# Side chains at a nanobody's interface with acyl carrier protein

The surface covered by this nanobody ran along the C-terminal helix of a gammaproteobacterial acyl carrier protein and spread onto the N-terminus and neighboring acidic stretches. Nonpolar side chains lay near its middle, with charged ones around the rim.

Target sequence: MVNLDVIKKALEESGAAVDTEGLVLDKTFEEAGFDSLDMFNLFVELEQLTGHQVPDELIDELTSPAALIAYFSKLND

Starting nanobody: QVQLVESGGGLVQAGGSLRLSCAASGATGDFIVMTWFRQAPGKEREFVAAVISSNGHTTYLPSVKGRFTISRDNAKNTVYLQMSSLKPEDTAVYYCGGLLSDPDDPNDVKDYWGQGTQVTVSS

All structures and effects on binding were computed, and none was tested experimentally. Numbering is sequential along each chain and follows no antibody scheme. Every replacement was in the nanobody, and each step was built on and compared with the running best.

## Step 1: S54N and D111I

In CDR2, S54 hydrogen-bonded to target D26. In CDR3, D111 hydrogen-bonded to target S73 and formed a salt bridge with K74.

Honestly, the S54N/D111I mutant looked like a wash for predicted binding, so the starting design stayed. N54 kept the D26 bond, while I111 rested against S73 with no polar interactions. The salt bridge seemed dispensable, though N54 could have masked a cost.

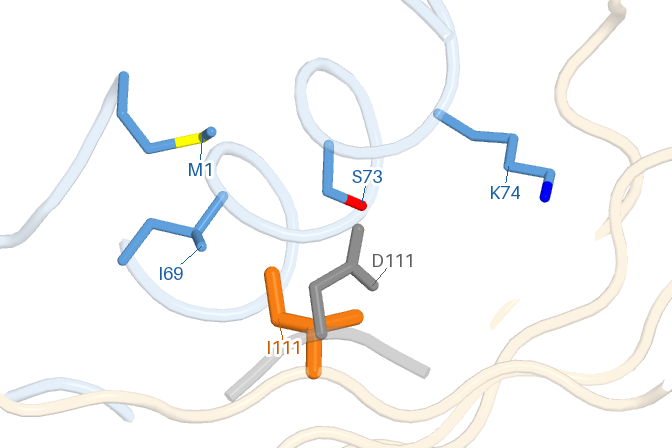
D111I near target S73 and K74, with the old side chain gray, the new one orange and target residues blue. In every panel, a dashed line is a polar contact in that particular model; only those that persist from model to model count as bonds in the text.

## Step 2: L99E and Y112A

Both sites were in CDR3. L99 lay against target I69 and A70, and Y112 bonded to K74 through its backbone.

The L99E/Y112A variant was predicted to keep roughly the affinity of the running best and was not adopted. E99 retained I69, hydrogen-bonded to S73 and paired with K74, perhaps making up for lost hydrophobic contact. A112 preserved the backbone bond, which needed no ring.

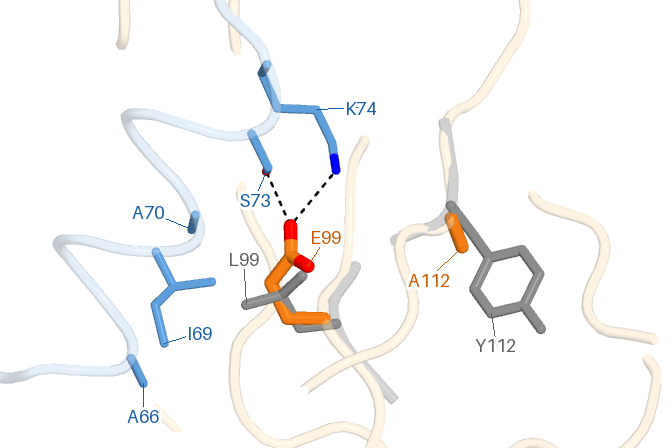
L99E and Y112A beside target I69, A70, S73 and K74.

## Step 3: N55D and Y112F

N55 in CDR2 hydrogen-bonded to the backbone of target D26, while the Y112 backbone engaged target K74.

Relative to the running best, N55D/Y112F gave an about equivalent binder in the model, and neither was kept. D55 had no lasting contact, plausibly because aspartate lacks asparagine's hydrogen-bond donor. Losing that bond apparently cost little, and F112 still made its own.

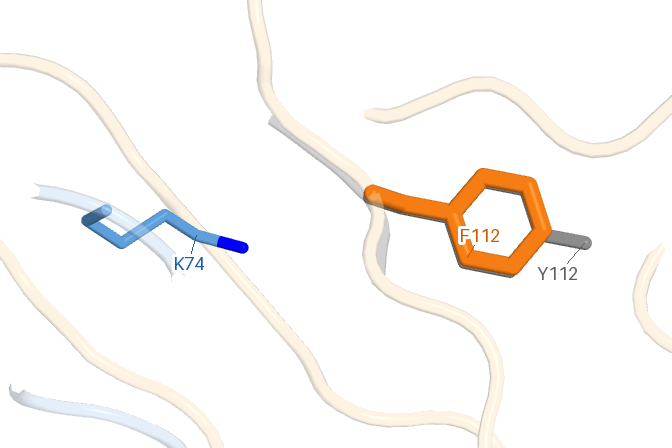
Y112F next to target K74.

## Step 4: G97R, S101D and P106F

Among these CDR3 residues, G97 grazed target K74, S101 had no consistent partner, and P106 brushed target L4 and L25.

The triple mutant looked like a big step backward for predicted binding and was dropped. It could not be placed reliably on the target. Arginine may have been crowded or repelled near K74, but the other replacements could also have been responsible.

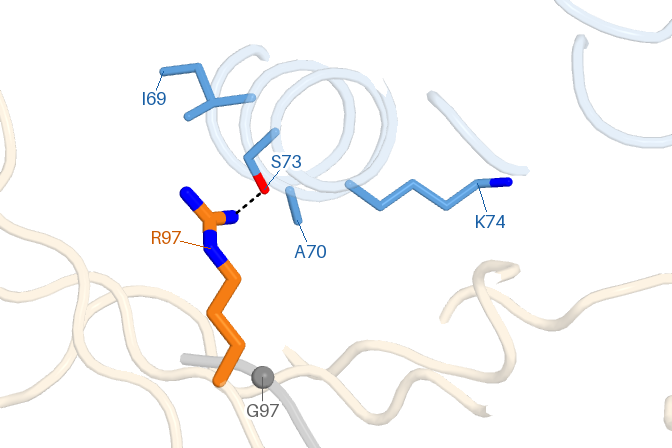
G97R near target I69, A70, S73 and K74.

## Step 5: T59R and S101R

T59 in CDR2 sat against target E61 and hydrogen-bonded to its backbone. S101 made no regular contact.

The T59R/S101R variant was expected to lose much of its affinity, leaving the starting design in place. No dependable complex emerged. Arginine near a glutamate sounds attractive, but a close approach to the backbone may have left no room for it. S101R remained a suspect too.

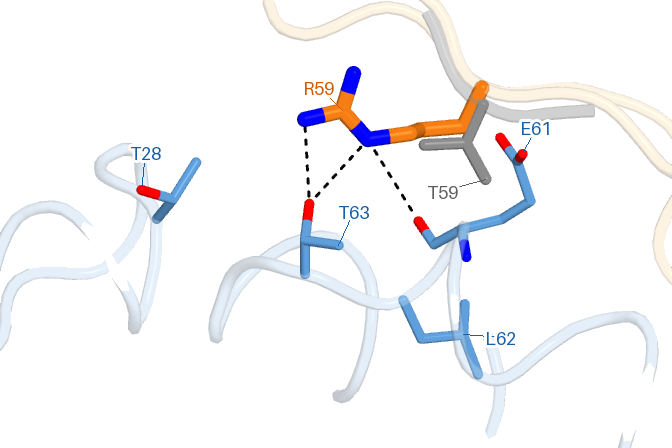
T59R among target T28, E61, L62 and T63.

## Step 6: H57R and T59S

In CDR2, H57 only skimmed target T28, while T59 held the backbone of target E61.

Compared with the running best, H57R/T59S made a far better predicted binder, and both were carried forward. R57 lay along T28 and formed a salt bridge with target E31, while S59 preserved the E61 bond. The nanobody's framework also gained contacts, F47 with target L62 and the Y60 backbone with E61. Arginine's reach and serine's smaller size may both have helped, but neither was tested alone.

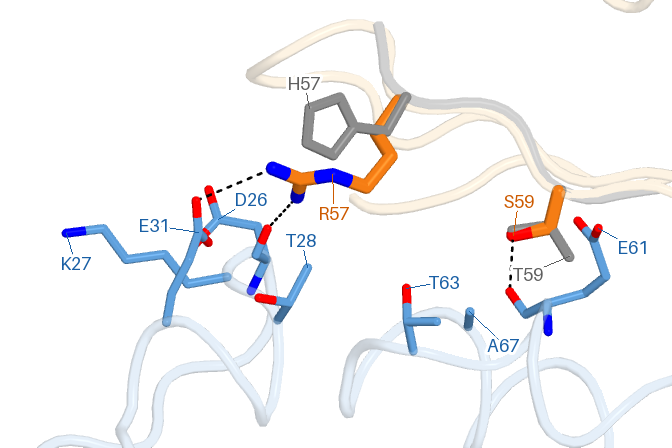
H57R and T59S with target T28, E31 and E61.

## Step 7: S54G and R57K

S54 supplied a hydrogen bond to target D26, and R57 touched target T28 and paired with E31.

Honestly, the S54G/R57K mutant looked like a step backward in the prediction, and it was discarded. G54 hardly reached D26. K57 still touched T28 but lost the salt bridge, so positive charge alone did not reproduce arginine's interaction. Either loss could have explained the decline, as could the nanobody's N107 loosening from target D5.

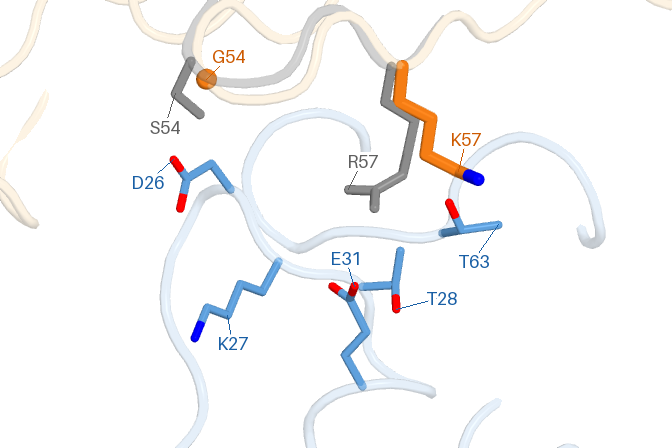
S54G and R57K near target D26, T28 and E31.

## Step 8: S101Q, N107V and D111S

In CDR3, S101 now grazed target L25. N107 hydrogen-bonded to target N3, L4 and D5, and D111 engaged S73 and K74.

This variant was predicted to gain affinity and became the running best, with all three replacements retained. Q101 leaned on L25 and V107 on L4, while S111 scarcely met S73. Elsewhere, nanobody I32, T35 and F37 picked up target D26, A70 and L75, respectively. Closer packing may have outweighed the lost polar bonds, which on an exposed rim compete with water anyway.

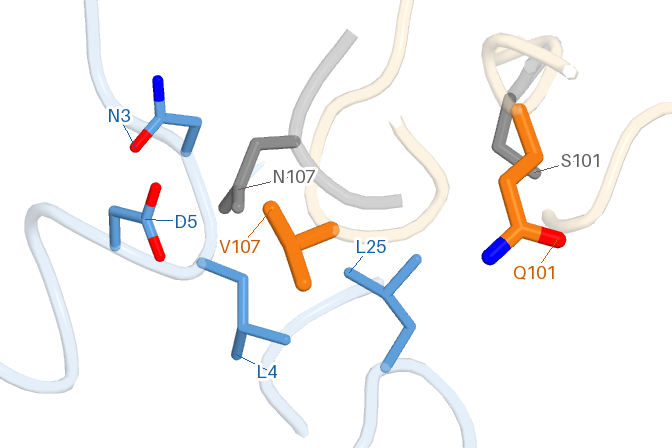
S101Q and N107V facing target N3, L4, D5 and L25.

## Step 9: S59Y and D108G

S59 was bonded to the backbone of target E61, whereas D108 in CDR3 had no stable partner.

Against the running best, S59Y/D108G produced a much poorer predicted binder and was rejected. Its position on the target was uncertain. As with arginine, bulk at 59 was a plausible cause, although glycine might also have loosened CDR3.

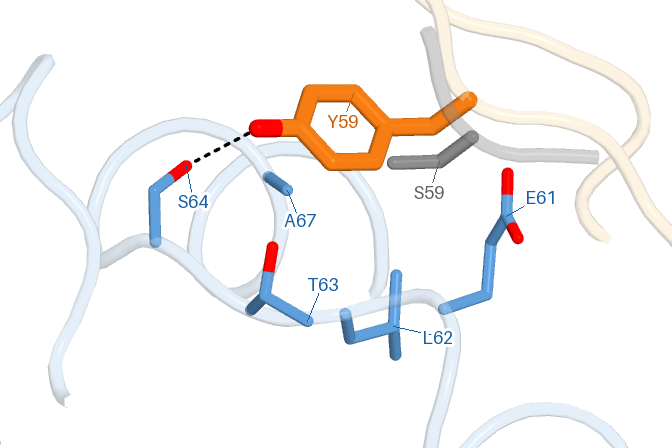
S59Y beside target E61, L62, T63 and S64.

## Step 10: V107L and D108L

V107 rested on target L4, and its neighbor D108 lacked a persistent contact.

The V107L/D108L mutant looked like a wash in the model, so it was not kept. L107 touched L4 and D5 and made a backbone bond with L4, while L108 reached target N3. Meanwhile, nanobody I32 and I52 lost target D26, and R57 lost T28. Gains at one edge may have offset losses at another.

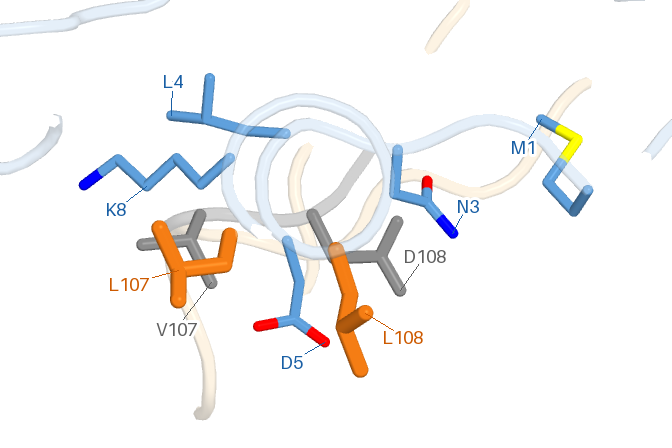
V107L and D108L near target N3, L4 and D5.

## Step 11: L99V and V107A

L99 covered target I69 and A70, and V107 met target L4.

The L99V/V107A variant was expected to hold about the same affinity, and the running best stood. V99 kept only I69, while A107 traded packing for a backbone bond with L4. Neither site appeared to demand a large hydrophobic side chain.

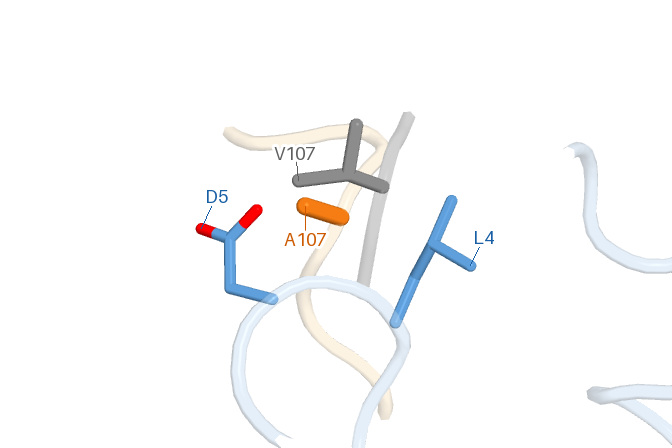
V107A alongside target L4 and D5.

## Step 12: I32F and T35K

In CDR1, I32 lay against target L25 and D26, and T35 against A70.

Relative to the running best, I32F/T35K made the nanobody a far poorer binder by prediction, and both were dropped. No trustworthy binding arrangement was found. Lysine may have put a buried charge against the small, nonpolar A70, or phenylalanine may have overfilled the space beside L25.

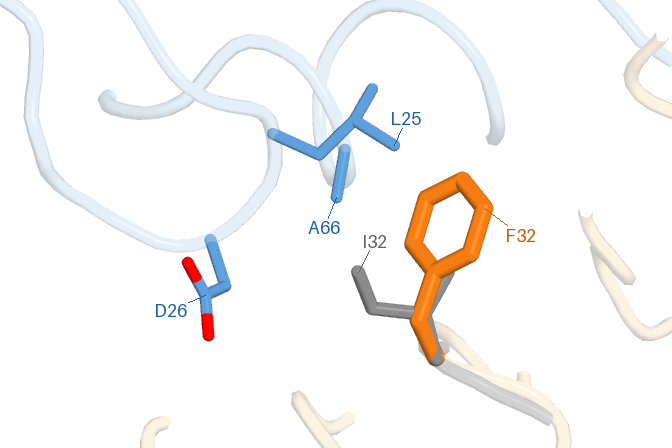
I32F near target L25, D26 and A66, with the variant superimposed on the earlier design's pose.

## Step 13: S59H, V107F and V109I

S59 held the target's E61 backbone, V107 touched target L4, and V109 in CDR3 lightly brushed target L25 and I69.

Honestly, this mutant looked like a major step backward computationally and was set aside. The model could not settle on a complex. Histidine fitted the suspicion that position 59 was cramped, but the other enlargements prevented a firm assignment.

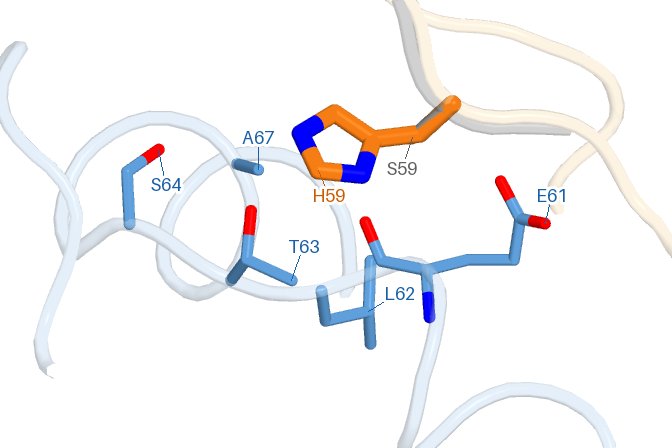
S59H by target E61, L62 and T63, with the variant overlaid on the earlier design's pose.

## Step 14: I52V, S59Y and L99F

I52 in CDR2 contacted target D26 and A66. S59 bonded to target E61, and L99 lay over I69 and A70.

The variant was predicted to lose a great deal of affinity and was not retained. Again, no convincing complex formed. S59Y had now fared badly with different companions, strengthening the case against bulk there without isolating it.

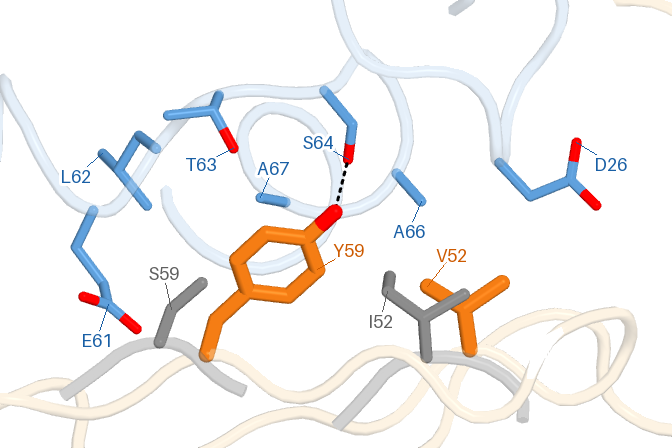
I52V and S59Y with target D26, E61, L62 and A66.

## Step 15: G29D and L99I

G29 in CDR1 had no sustained target contact, while L99 rested against target I69 and A70.

Set against the running best, G29D/L99I gave a better predicted binder, and both were carried forward. D29 found no regular partner, and I99 only grazed I69 and S73. Nanobody D108 gained a hydrogen bond to target N3, but I32 and I52 lost D26, and R57 lost T28. These contacts did not readily explain the gain.

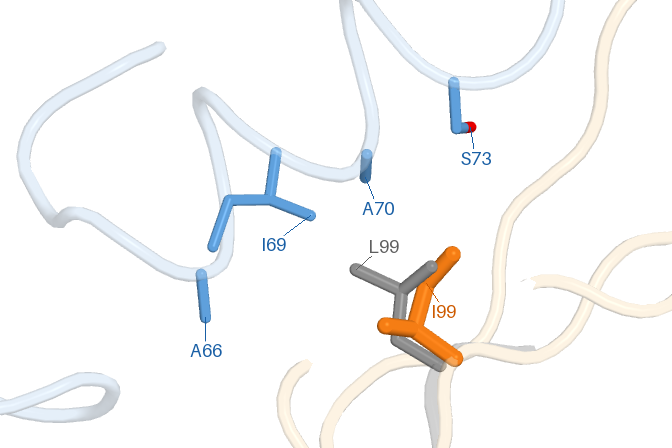
L99I near target A66, I69, A70 and S73.

## Step 16: V33Q, N55F and V107Y

V33 in CDR1 sat on target A70, N55 bonded to the target's D26 backbone, and V107 now touched target D5.

This mutant looked like a large step backward for modeled binding, so the running best remained. Its placement was unreliable. Glutamine may have suited nonpolar A70 poorly, or either new ring may have crowded the interface.

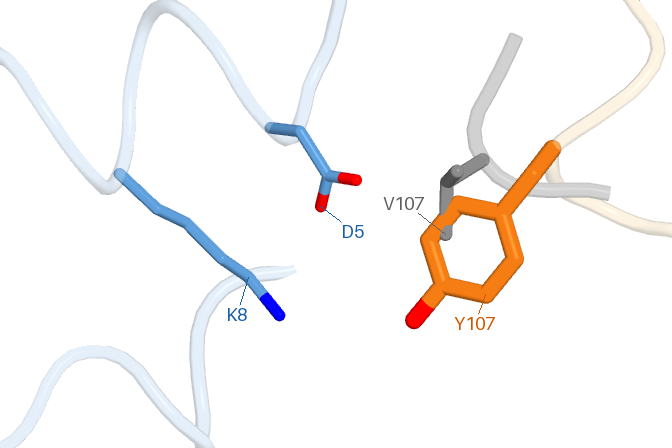
V107Y near target D5 and K8, with the variant placed on the earlier design's pose.

## What the predictions favored

The overall best came from step 15 and carried G29D, H57R, T59S, L99I, S101Q, N107V and D111S. Its predicted binding was far better than the start's, with a confidently modeled interface.

Final nanobody: QVQLVESGGGLVQAGGSLRLSCAASGATDDFIVMTWFRQAPGKEREFVAAVISSNGRTSYLPSVKGRFTISRDNAKNTVYLQMSSLKPEDTAVYYCGGILQDPDDPVDVKSYWGQGTQVTVSS

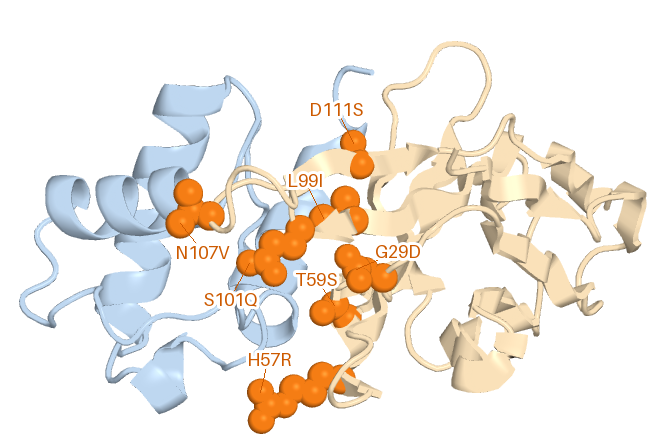
The whole final complex, with the target pale blue, the nanobody pale orange and side chains that differ from the start as orange spheres.

The predictions favored compact, uncharged side chains at nanobody positions 32, 33, 35 and 52, facing target L25, A70 and A66. Framework F37, F47 and W113 supplied aromatic cover over target L62 and the A70 to L75 stretch, though they were never varied.

The acidic rim suited polar partners: serine or asparagine at 54 for target D26, and a small hydroxyl residue at 59 for the E61 backbone, with nanobody K65 pairing with that glutamate. Arginine at 57 arrived with the large gain, although its E31 salt bridge was not evident in the final model. CDR3 was more permissive, accepting aliphatic residues or glutamate at 99, aliphatic residues or asparagine at 107, and loss of the charge at 111.

The main thing to avoid was bulk at 59, followed by rings at 107 and long polar side chains facing target A70 from CDR1. All of these came with other replacements, so the individual blame remained an inference.